The awkward thing about this site is that it is greasy and polar at once. The target offers exposed strands with aliphatic side chains, flanked by loops, and arginines sit among and beside them. A binder has to cover the greasy parts, satisfy the exposed backbone groups, and avoid putting the wrong charge or bulk near those arginines. The target is a DUF3293 domain-containing protein from Corallincola, and the binder is a nanobody.

Target: MSDWDLYKQTCFLMAQPLAPELSFAVITAHNPQGDKVSDTYNRLLDYRLQQDIVRLNVPYRELWGSAPDLSHREKSWAVLADKSIMLTLARAYQQNAIYWVDANQLYLTPCLLKDQSEEHIGTFSQRVIVSA
Starting nanobody: QVQLVESGGGLVQAGGSLRLSCAASGFTFPINVMHWYRQAPGKEREWVAAIIVGSGFTHYADSVKGRFTISRDNAKNTVYLQMNSLKPEDTAVYYCNVVHVPTGGELDHYWGQGTQVTVSA

Predicted structure:
């Protein structure tokens, strides 16, 4: 199974749902180029990413991406910024892809995976698991 | 007290079908995701299928796609696994798993005792 195929299976764990009309990216700093690194290093990358997001001066929320088996979680951010800005940021963190959400429609958008094209993969809200 | 009770296992010939059920009771908190797992003798437990409570969105392991269907009765805390076109390699103890996702802290997984599925050649 390719990394692209795995990314299409992602669920999103978040404390509160987002309004269905919003547009935003979901981005992580974890595991650059899809290569597993230590938890300590991933926490450092996440801290740096958060600081870069703060400098954008846009609304953002934390969330976690997970495979459907919920065996692990990757810290991520929903960021209400232009897609081009978010792709630039994702390249700086060597990410294979980001998620783009446009009025509840969910897209998988390649970043370093240049042999892939943006793919509509369903609705964002269907994949959301709201924590209680 | 929290209980998960699987049922519907048994012996079936290859090509046959079985429907597993898992009744969940005793939960005082929301159930967010329900899963089926399986474990064959001498192998590690493997994830089979998931359903997100609320949206009803489903996910499947590649080995069962197109043959197995996970579903949930909206009126009950019961999850089902419809298993069609069964193969000998589907022989395993099948476990129900429910997950609570708290607003903070770690995910809470709860497991049933399992039900045996045996598929003869």
């Amino acid at each position: 199974m390719s990394d692209w195929d795995l990314y299409k299976q992602t669920c999103f764990l978040m404390a509160q749902p987002l309004a269905p009309e919003l547009s935003f990216a979901v981005i992580t700093a974890h595991n650059p180029q899809g290569d597993k690194v230590s938890d300590t290093y991933n926490r450092l990358l996440d801290y740096r990413l958060q600081q870069d997001i703060v400098r954008l001066n846009v609304p953002y929320r934390e969330l976690w991406g997970s495979a459907p088996d919920l065996s692990h979680r990757e810290k991520s951010w929903a960021v209400l910024a232009d897609k081009s800005i978010m792709l630039t940021l994702a390249r700086a963190y060597q990410q294979n892809a980001i998620y783009w959400v446009d009025a509840n429609q969910l897209y998988l958008t390649p970043c370093l995976l240049k042999d892939q094209s943006e793919e509509h993969i369903g609705t964002f809200s269907q994949r959301v698991i709201v924590s209680a | 007290q929290v209980q998960l009770v699987e049922s519907g296992g048994g012996l079936v010939q290859a090509g046959g079908s079985l429907r597993l059920s898992c009744a969940a009771s005793g939960f005082t908190f929301p159930i967010n995701v329900m899963h089926w797992y399986r474990q064959a003798p001498g192998k590690e437990r493997e994830w089979v299928a998931a359903i997100i409570v609320g949206s009803g969105f489903t996910h499947y392991a590649d080995s069962v796609k197109g043959r197995f269907t996970i579903s949930r009765d909206n009126a009950k805390n019961t999850v089902y696994l419809q298993m069609n076109s069964l193969k000998p390699e589907d022989t395993a103890v099948y476990y129900c798993n429910v997950v609570h996702v708290p607003t903070g802290g770690e995910l809470d997984h709860y497991w049933g005792q399992g039900t045996q599925v045996t598929v003869s050649a």

Numbering simply runs along each chain as shown, so it isn't a standard antibody scheme. Every structure and every verdict on binding here is computed; nothing has been measured in a lab. Each design is compared with the working design, meaning the best one so far.

The first design carries p.Val101Asn + p.Leu107Thr, both in CDR3. Val101 packs against target Leu13, Ile129 and Ser131 and pairs backbone to backbone with Ala132, while Leu107 covers Leu13, Leu70 and Arg73. With both mutations applied, binding to the target is presumably much reduced, so the starting nanobody remains the working design. The model finds no dependable placement for either new side chain. The likely reason is that two polar residues replace greasy ones facing leucines and an isoleucine, though the pair can't be split.

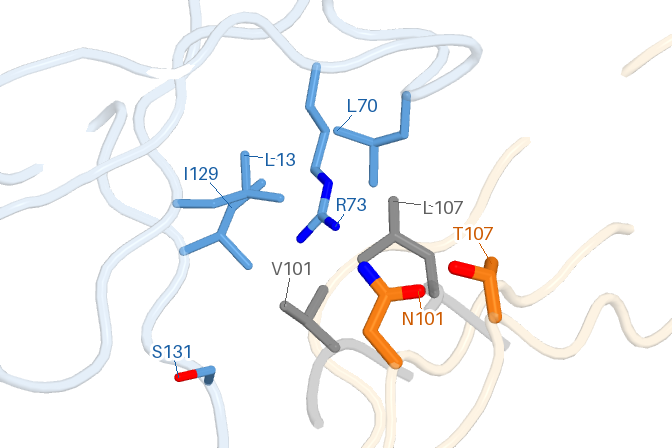
The p.Val101Asn + p.Leu107Thr variant laid onto the earlier pose, old side chains gray and new ones orange, with target Leu13, Leu70, Arg73, Ile129 and Ser131 in blue. Dashes in these pictures mark polar contacts in a single prediction; only those that persist from model to model count as bonds in the text.

Next comes p.His35Phe + p.Ile52Val. In CDR1, the His35 side chain hydrogen-bonds to the backbone of target Pro68 and packs on Asp69 and Leu70. In CDR2, Ile52 sits on Arg127 and Ile129. If this pair is applied to the binder, binding is predicted to go down, and the working design is unchanged. Neither new contact can be read with confidence. Phenylalanine can't replace histidine's hydrogen bond, which may be part of the loss, but valine's share is unknown.

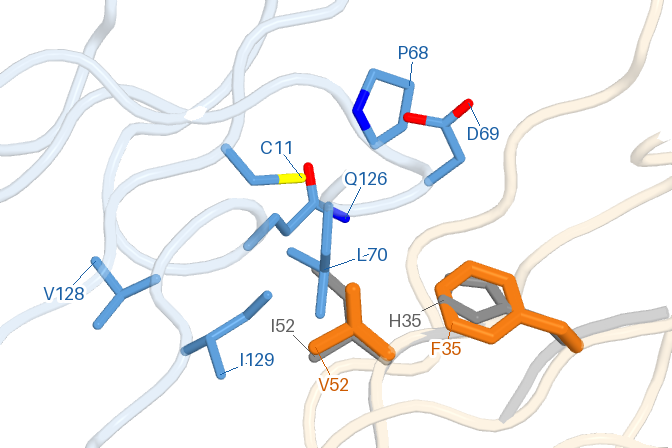
Close-up of p.His35Phe + p.Ile52Val, with target Pro68, Asp69, Leu70 and Ile129 among the residues drawn.

The following design has p.Ala50Ser + p.Ile52Arg, both in CDR2. Ala50 rests on target Pro68, and Ile52 again touches Arg127 and Ile129. The double variant is modelled as associating far less readily than the working design, which stays put. The new side chains have no trustworthy position. An arginine next to the target's Arg127 sets like charges against each other, a plausible cause, although the serine could contribute too.

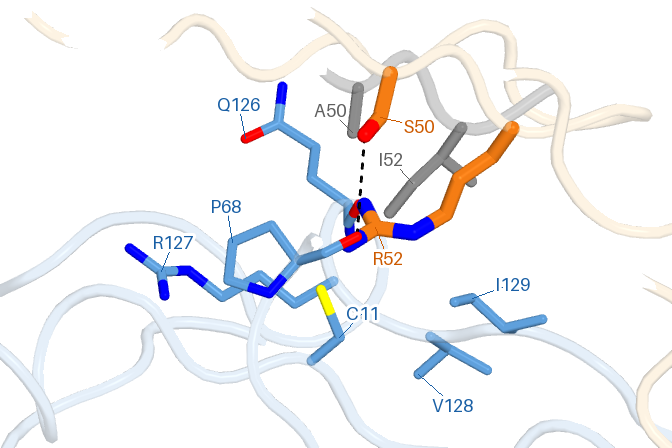
Close-up of p.Ala50Ser + p.Ile52Arg, with target Pro68, Gln126, Arg127 and Ile129 among the residues drawn.

Now p.Ala50Pro alone, at the same small CDR2 residue against Pro68. With p.Ala50Pro applied, binding is presumably reduced, and the working design doesn't change. The proline's contacts are unresolved. Proline is bulkier and stiffens the backbone, so it may disturb the neighbouring CDR2 contacts.

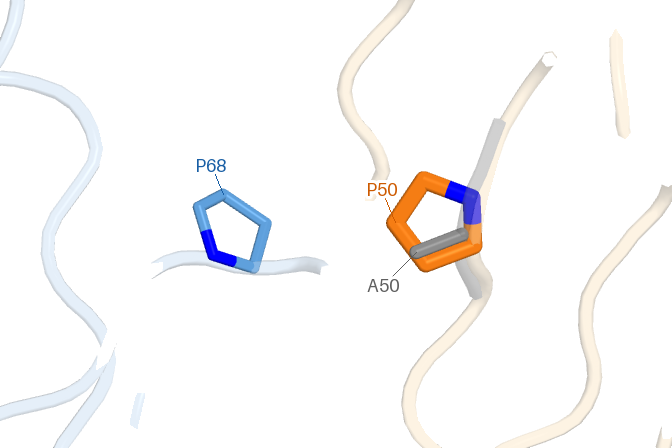
Close-up of p.Ala50Pro beside target Pro68.

Back in CDR1, p.His35Trp replaces the histidine that hydrogen-bonds to the Pro68 backbone and packs on Asp69 and Leu70. If it is applied, binding is predicted to go down by a wide margin, and the working design is kept. No reliable pose emerges for the tryptophan. It is much larger than histidine, so crowding is the simplest guess.

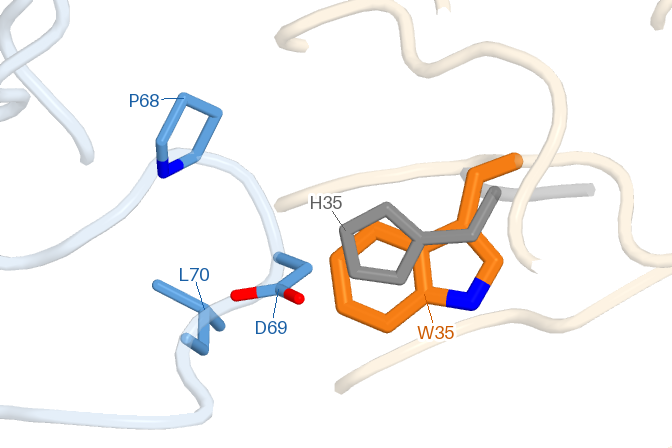
Close-up of p.His35Trp, with target Pro68, Asp69 and Leu70 drawn.

The next design pairs p.Phe57Tyr in CDR2 with p.Thr103Ser in CDR3. Phe57 lies on target Gln126 and Arg127. Thr103 packs on Ala132, pairs with it backbone to backbone, and adds a side-chain hydrogen bond to the Ala132 backbone. This variant is expected to associate about as readily as the working design, which is therefore not replaced. Tyr57 keeps both neighbours and Ser103 keeps both hydrogen bonds, losing only the packing; the backbone of Gly105 also gains a hydrogen bond to Arg73. Both swaps are conservative, an aromatic for an aromatic and a hydroxyl for a hydroxyl, which fits a flat result.

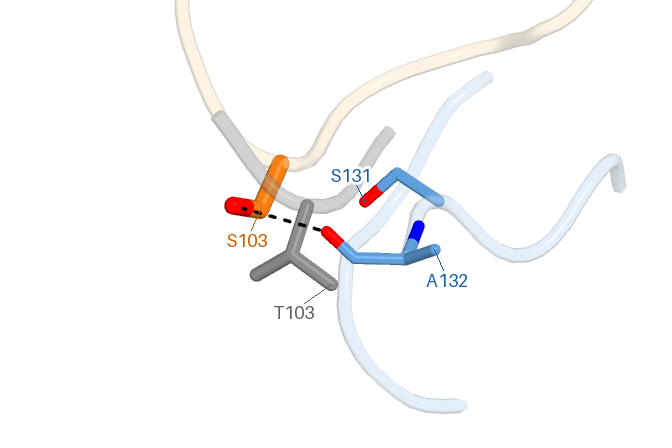
Close-up of p.Thr103Ser, with target Ser131 and Ala132 drawn.

In p.Pro30His, the mutation falls at a CDR1 proline that packs on target Ala132. With it applied, binding to the target is presumably reduced, and the working design stands. The histidine isn't placed with any certainty. A polar ring is perhaps a poorer partner for alanine's methyl group than a nonpolar side chain.

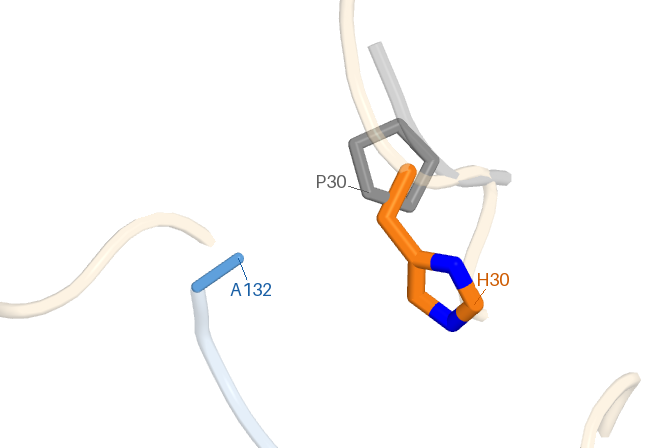
Close-up of p.Pro30His near target Ala132.

Then p.Gly104Gln + p.Gly105Thr, at the tip of CDR3. Gly104 has no lasting contact with the target, and Gly105 only grazes Arg73. If both are applied, binding is predicted to go up strongly, so this becomes the working design. The Gln104 side chain hydrogen-bonds to the backbones of target Leu13 and Glu62 and packs on Met14, Ala15 and Trp64. Thr105 packs on Trp64, and its backbone hydrogen-bonds to Arg73. There is a cost: Val101 leaves Leu13, and Thr103 gives up both hydrogen bonds to Ala132. The probable gain is that side chains now fill a stretch where the glycines offered none, but the two mutations aren't separated.

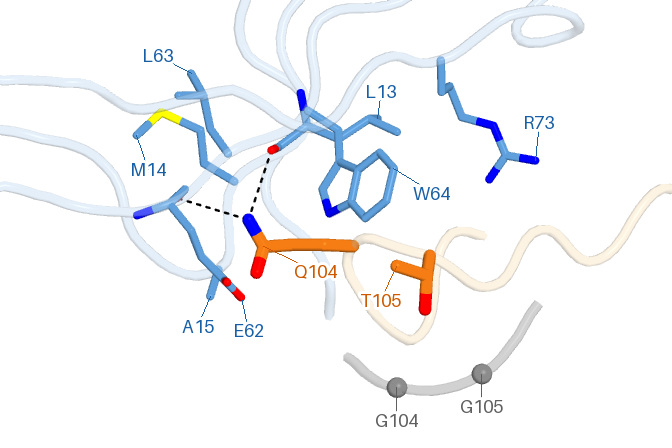
The p.Gly104Gln + p.Gly105Thr pose with the old binder laid onto it, showing target Leu13, Met14, Glu62, Trp64 and Arg73 among the residues drawn.

Building on that, p.Asn32Trp changes a CDR1 residue that packs on target Ile129 and hydrogen-bonds through its side chain to the Val130 backbone. The variant is modelled as associating far less readily than the working design, which is retained. The tryptophan's position is too uncertain to interpret. It is far bigger than asparagine and lacks the amide, so losing that hydrogen bond is a reasonable suspect.

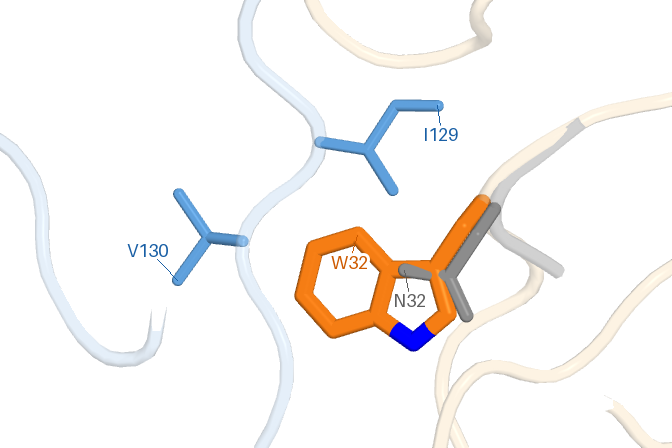
Close-up of p.Asn32Trp, with target Ile129 and Val130 drawn.

One residue along, p.Val33Thr alters a CDR1 valine that packs on target Ile129. With p.Val33Thr applied, binding is presumably enhanced, and the mutation is carried forward. Thr33 still packs on Ile129, while His35 lets go of Leu70. Nothing in those contacts explains a gain; the most one can say is that threonine is close to valine in size, so the packing survives the added hydroxyl.

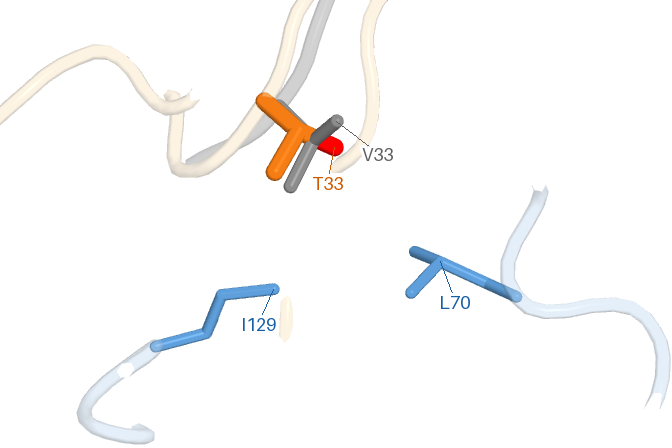
Close-up of p.Val33Thr, with target Leu70 and Ile129 drawn.

The next design combines p.Ile52Tyr in CDR2 with p.Leu107Tyr in CDR3. Ile52 touches target Arg127 and Ile129; Leu107 now touches Leu70 and Arg73. If the two are applied, binding is predicted to go down sharply, and the working design holds. Neither tyrosine is located convincingly. Both are larger and more polar than what they replace, so poor fit is likely, but which one does the damage is unclear.

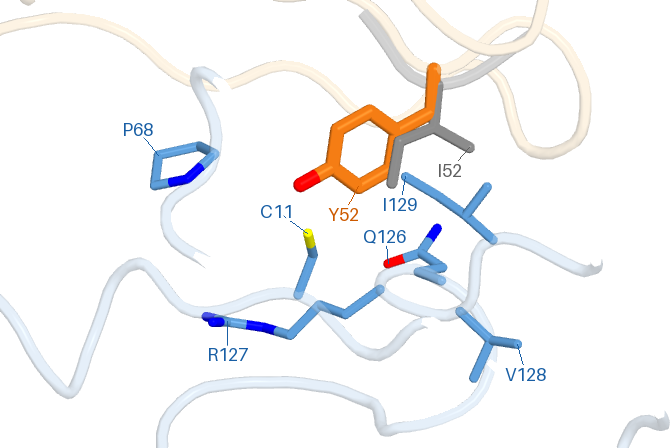
Close-up of p.Ile52Tyr, with target Pro68, Gln126, Arg127 and Ile129 among the residues drawn.

For p.Val99Gly, the site is a CDR3 valine that packs on target Leu70. This variant is expected to associate far less readily than the working design, which remains in place. Gly99 makes no lasting contact. Elsewhere, Val101 loses Ile129, Gln104 loses Ala15 and Leu107 loses Arg73, even though His59 gains a side-chain hydrogen bond to the Gln9 backbone and the Gln104 backbone gains one to Arg73. Glycine has no side chain to cover Leu70, which probably matters more than the new hydrogen bonds.

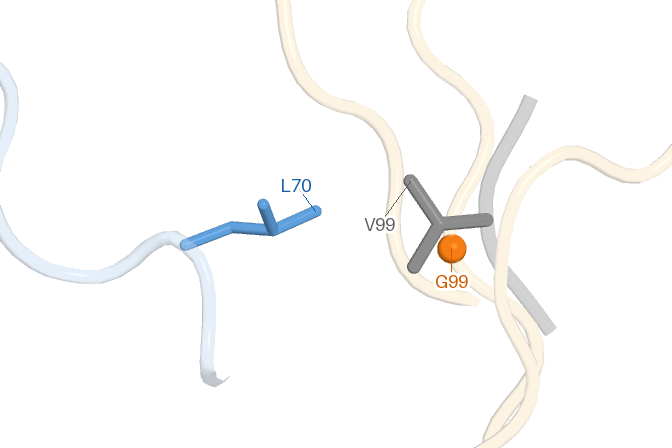
Close-up of p.Val99Gly, with target Leu70 drawn.

At position 30 again, p.Pro30Ile replaces the CDR1 proline, which in the current pose makes only marginal contact with target Ala132. With it applied, binding is presumably enhanced, and isoleucine joins the working design. Ile30 makes the same marginal contact, so the interface doesn't account for the gain. It does at least keep the position nonpolar, unlike histidine.

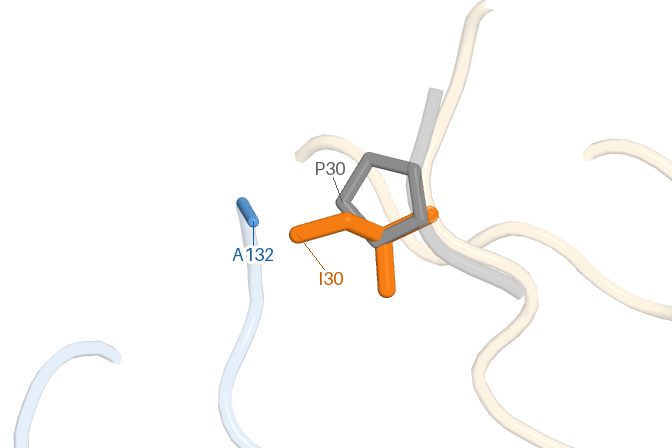
Close-up of p.Pro30Ile near target Ala132.

In CDR2, p.Gly54Arg changes a glycine with no lasting target contact. If it is applied, binding is predicted to go down by a large amount, and the working design is unchanged. The arginine can't be placed reliably, and there are no old contacts to blame. A long, charged side chain replacing the smallest residue may upset the loop that holds Ser55 and Phe57.

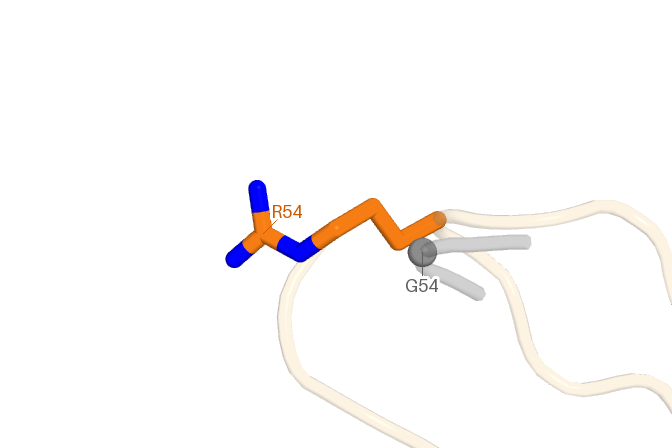
The p.Gly54Arg variant laid onto the earlier pose, with no target residue close enough to be drawn.

Next, p.Phe57Asp, at the CDR2 aromatic that lies on target Gln126 and Arg127. The variant is modelled as associating far less readily than the working design, which stays. An acid near Arg127 looks attractive on paper, yet no dependable contact appears. Loss of the aromatic ring probably outweighs any charge attraction.

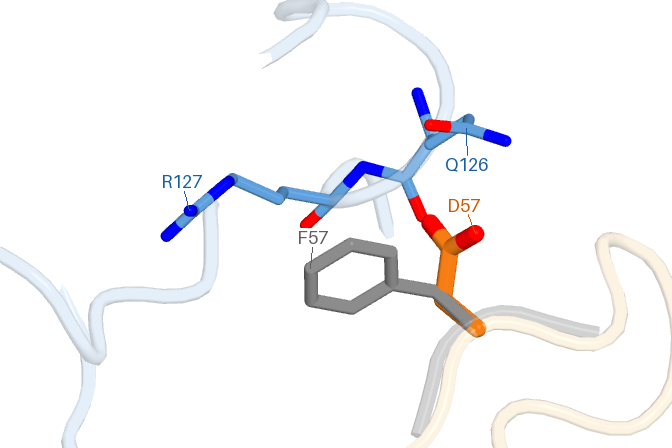
The p.Phe57Asp variant laid onto the earlier pose, with target Gln126 and Arg127 drawn.

Now p.Ile52Val on its own, at the CDR2 residue packing on target Arg127 and Ile129. With p.Ile52Val applied, binding is presumably much reduced, and the working design is kept. Valine's contacts are unresolved. It is one carbon shorter, so it may fill the space less well, though the size of the drop is surprising.

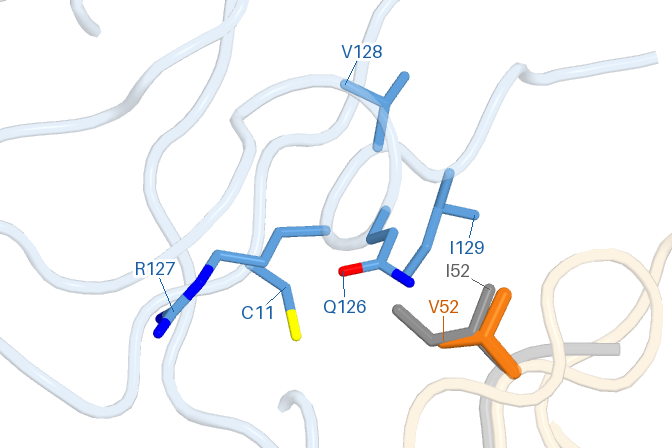
The p.Ile52Val variant laid onto the earlier pose, with target Gln126, Arg127 and Ile129 among the residues drawn.

Finally, p.Phe57Ile, again over Gln126 and Arg127. If it is applied, binding is predicted to go down steeply, and the working design survives. The isoleucine has no confident position. It is greasy but not aromatic, which suggests that the ring itself matters here.

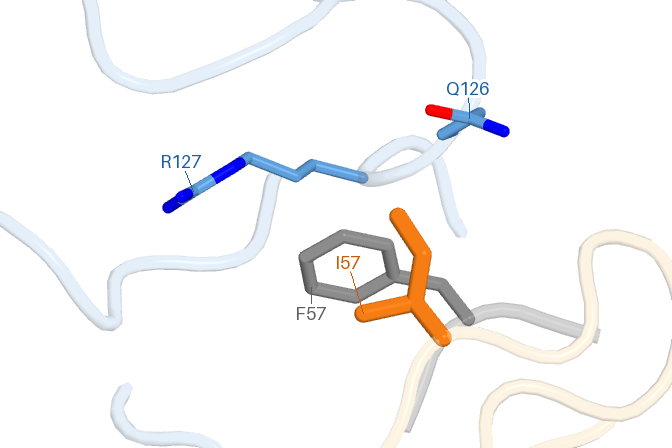
Close-up of p.Phe57Ile, with target Gln126 and Arg127 drawn.

The overall best is therefore the starting nanobody with p.Pro30Ile + p.Val33Thr + p.Gly104Gln + p.Gly105Thr, predicted to bind far better than the start.

Final design: QVQLVESGGGLVQAGGSLRLSCAASGFTFIINTMHWYRQAPGKEREWVAAIIVGSGFTHYADSVKGRFTISRDNAKNTVYLQMNSLKPEDTAVYYCNVVHVPTQTELDHYWGQGTQVTVSA

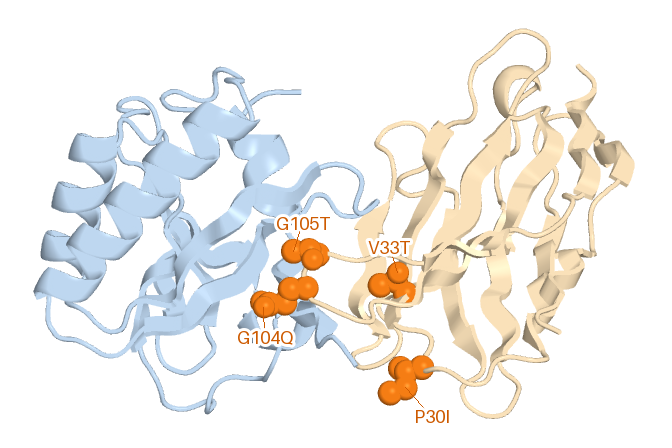
The whole final complex, target pale blue and binder pale orange, with the side chains that differ from the start as orange spheres.

So what does this target want? The predictions favor a CDR3 tip with side chains that reach: Gln104 for the Leu13 and Glu62 backbones, and Thr105 against Trp64, credited as a pair. Position 99 wants a nonpolar side chain over Leu70. Positions 101 and 107 probably want to stay aliphatic, though they have only been changed in combinations. In CDR2, keep Ile52, since even valine alone is predicted to cost a lot, and keep an aromatic at 57 over Arg127: tyrosine looks tolerable (tested alongside p.Thr103Ser), while aspartate and isoleucine don't. Leave Gly54 small, and don't put proline at 50. In CDR1, keep Asn32 for its hydrogen bond to the Val130 backbone, and avoid tryptophan at 35, where phenylalanine is also doubtful. Threonine at 33 and isoleucine at 30 are favored, but for reasons the contacts don't show. In general, avoid extra bulk in the packed centre, and don't count on an acid to win over Arg127.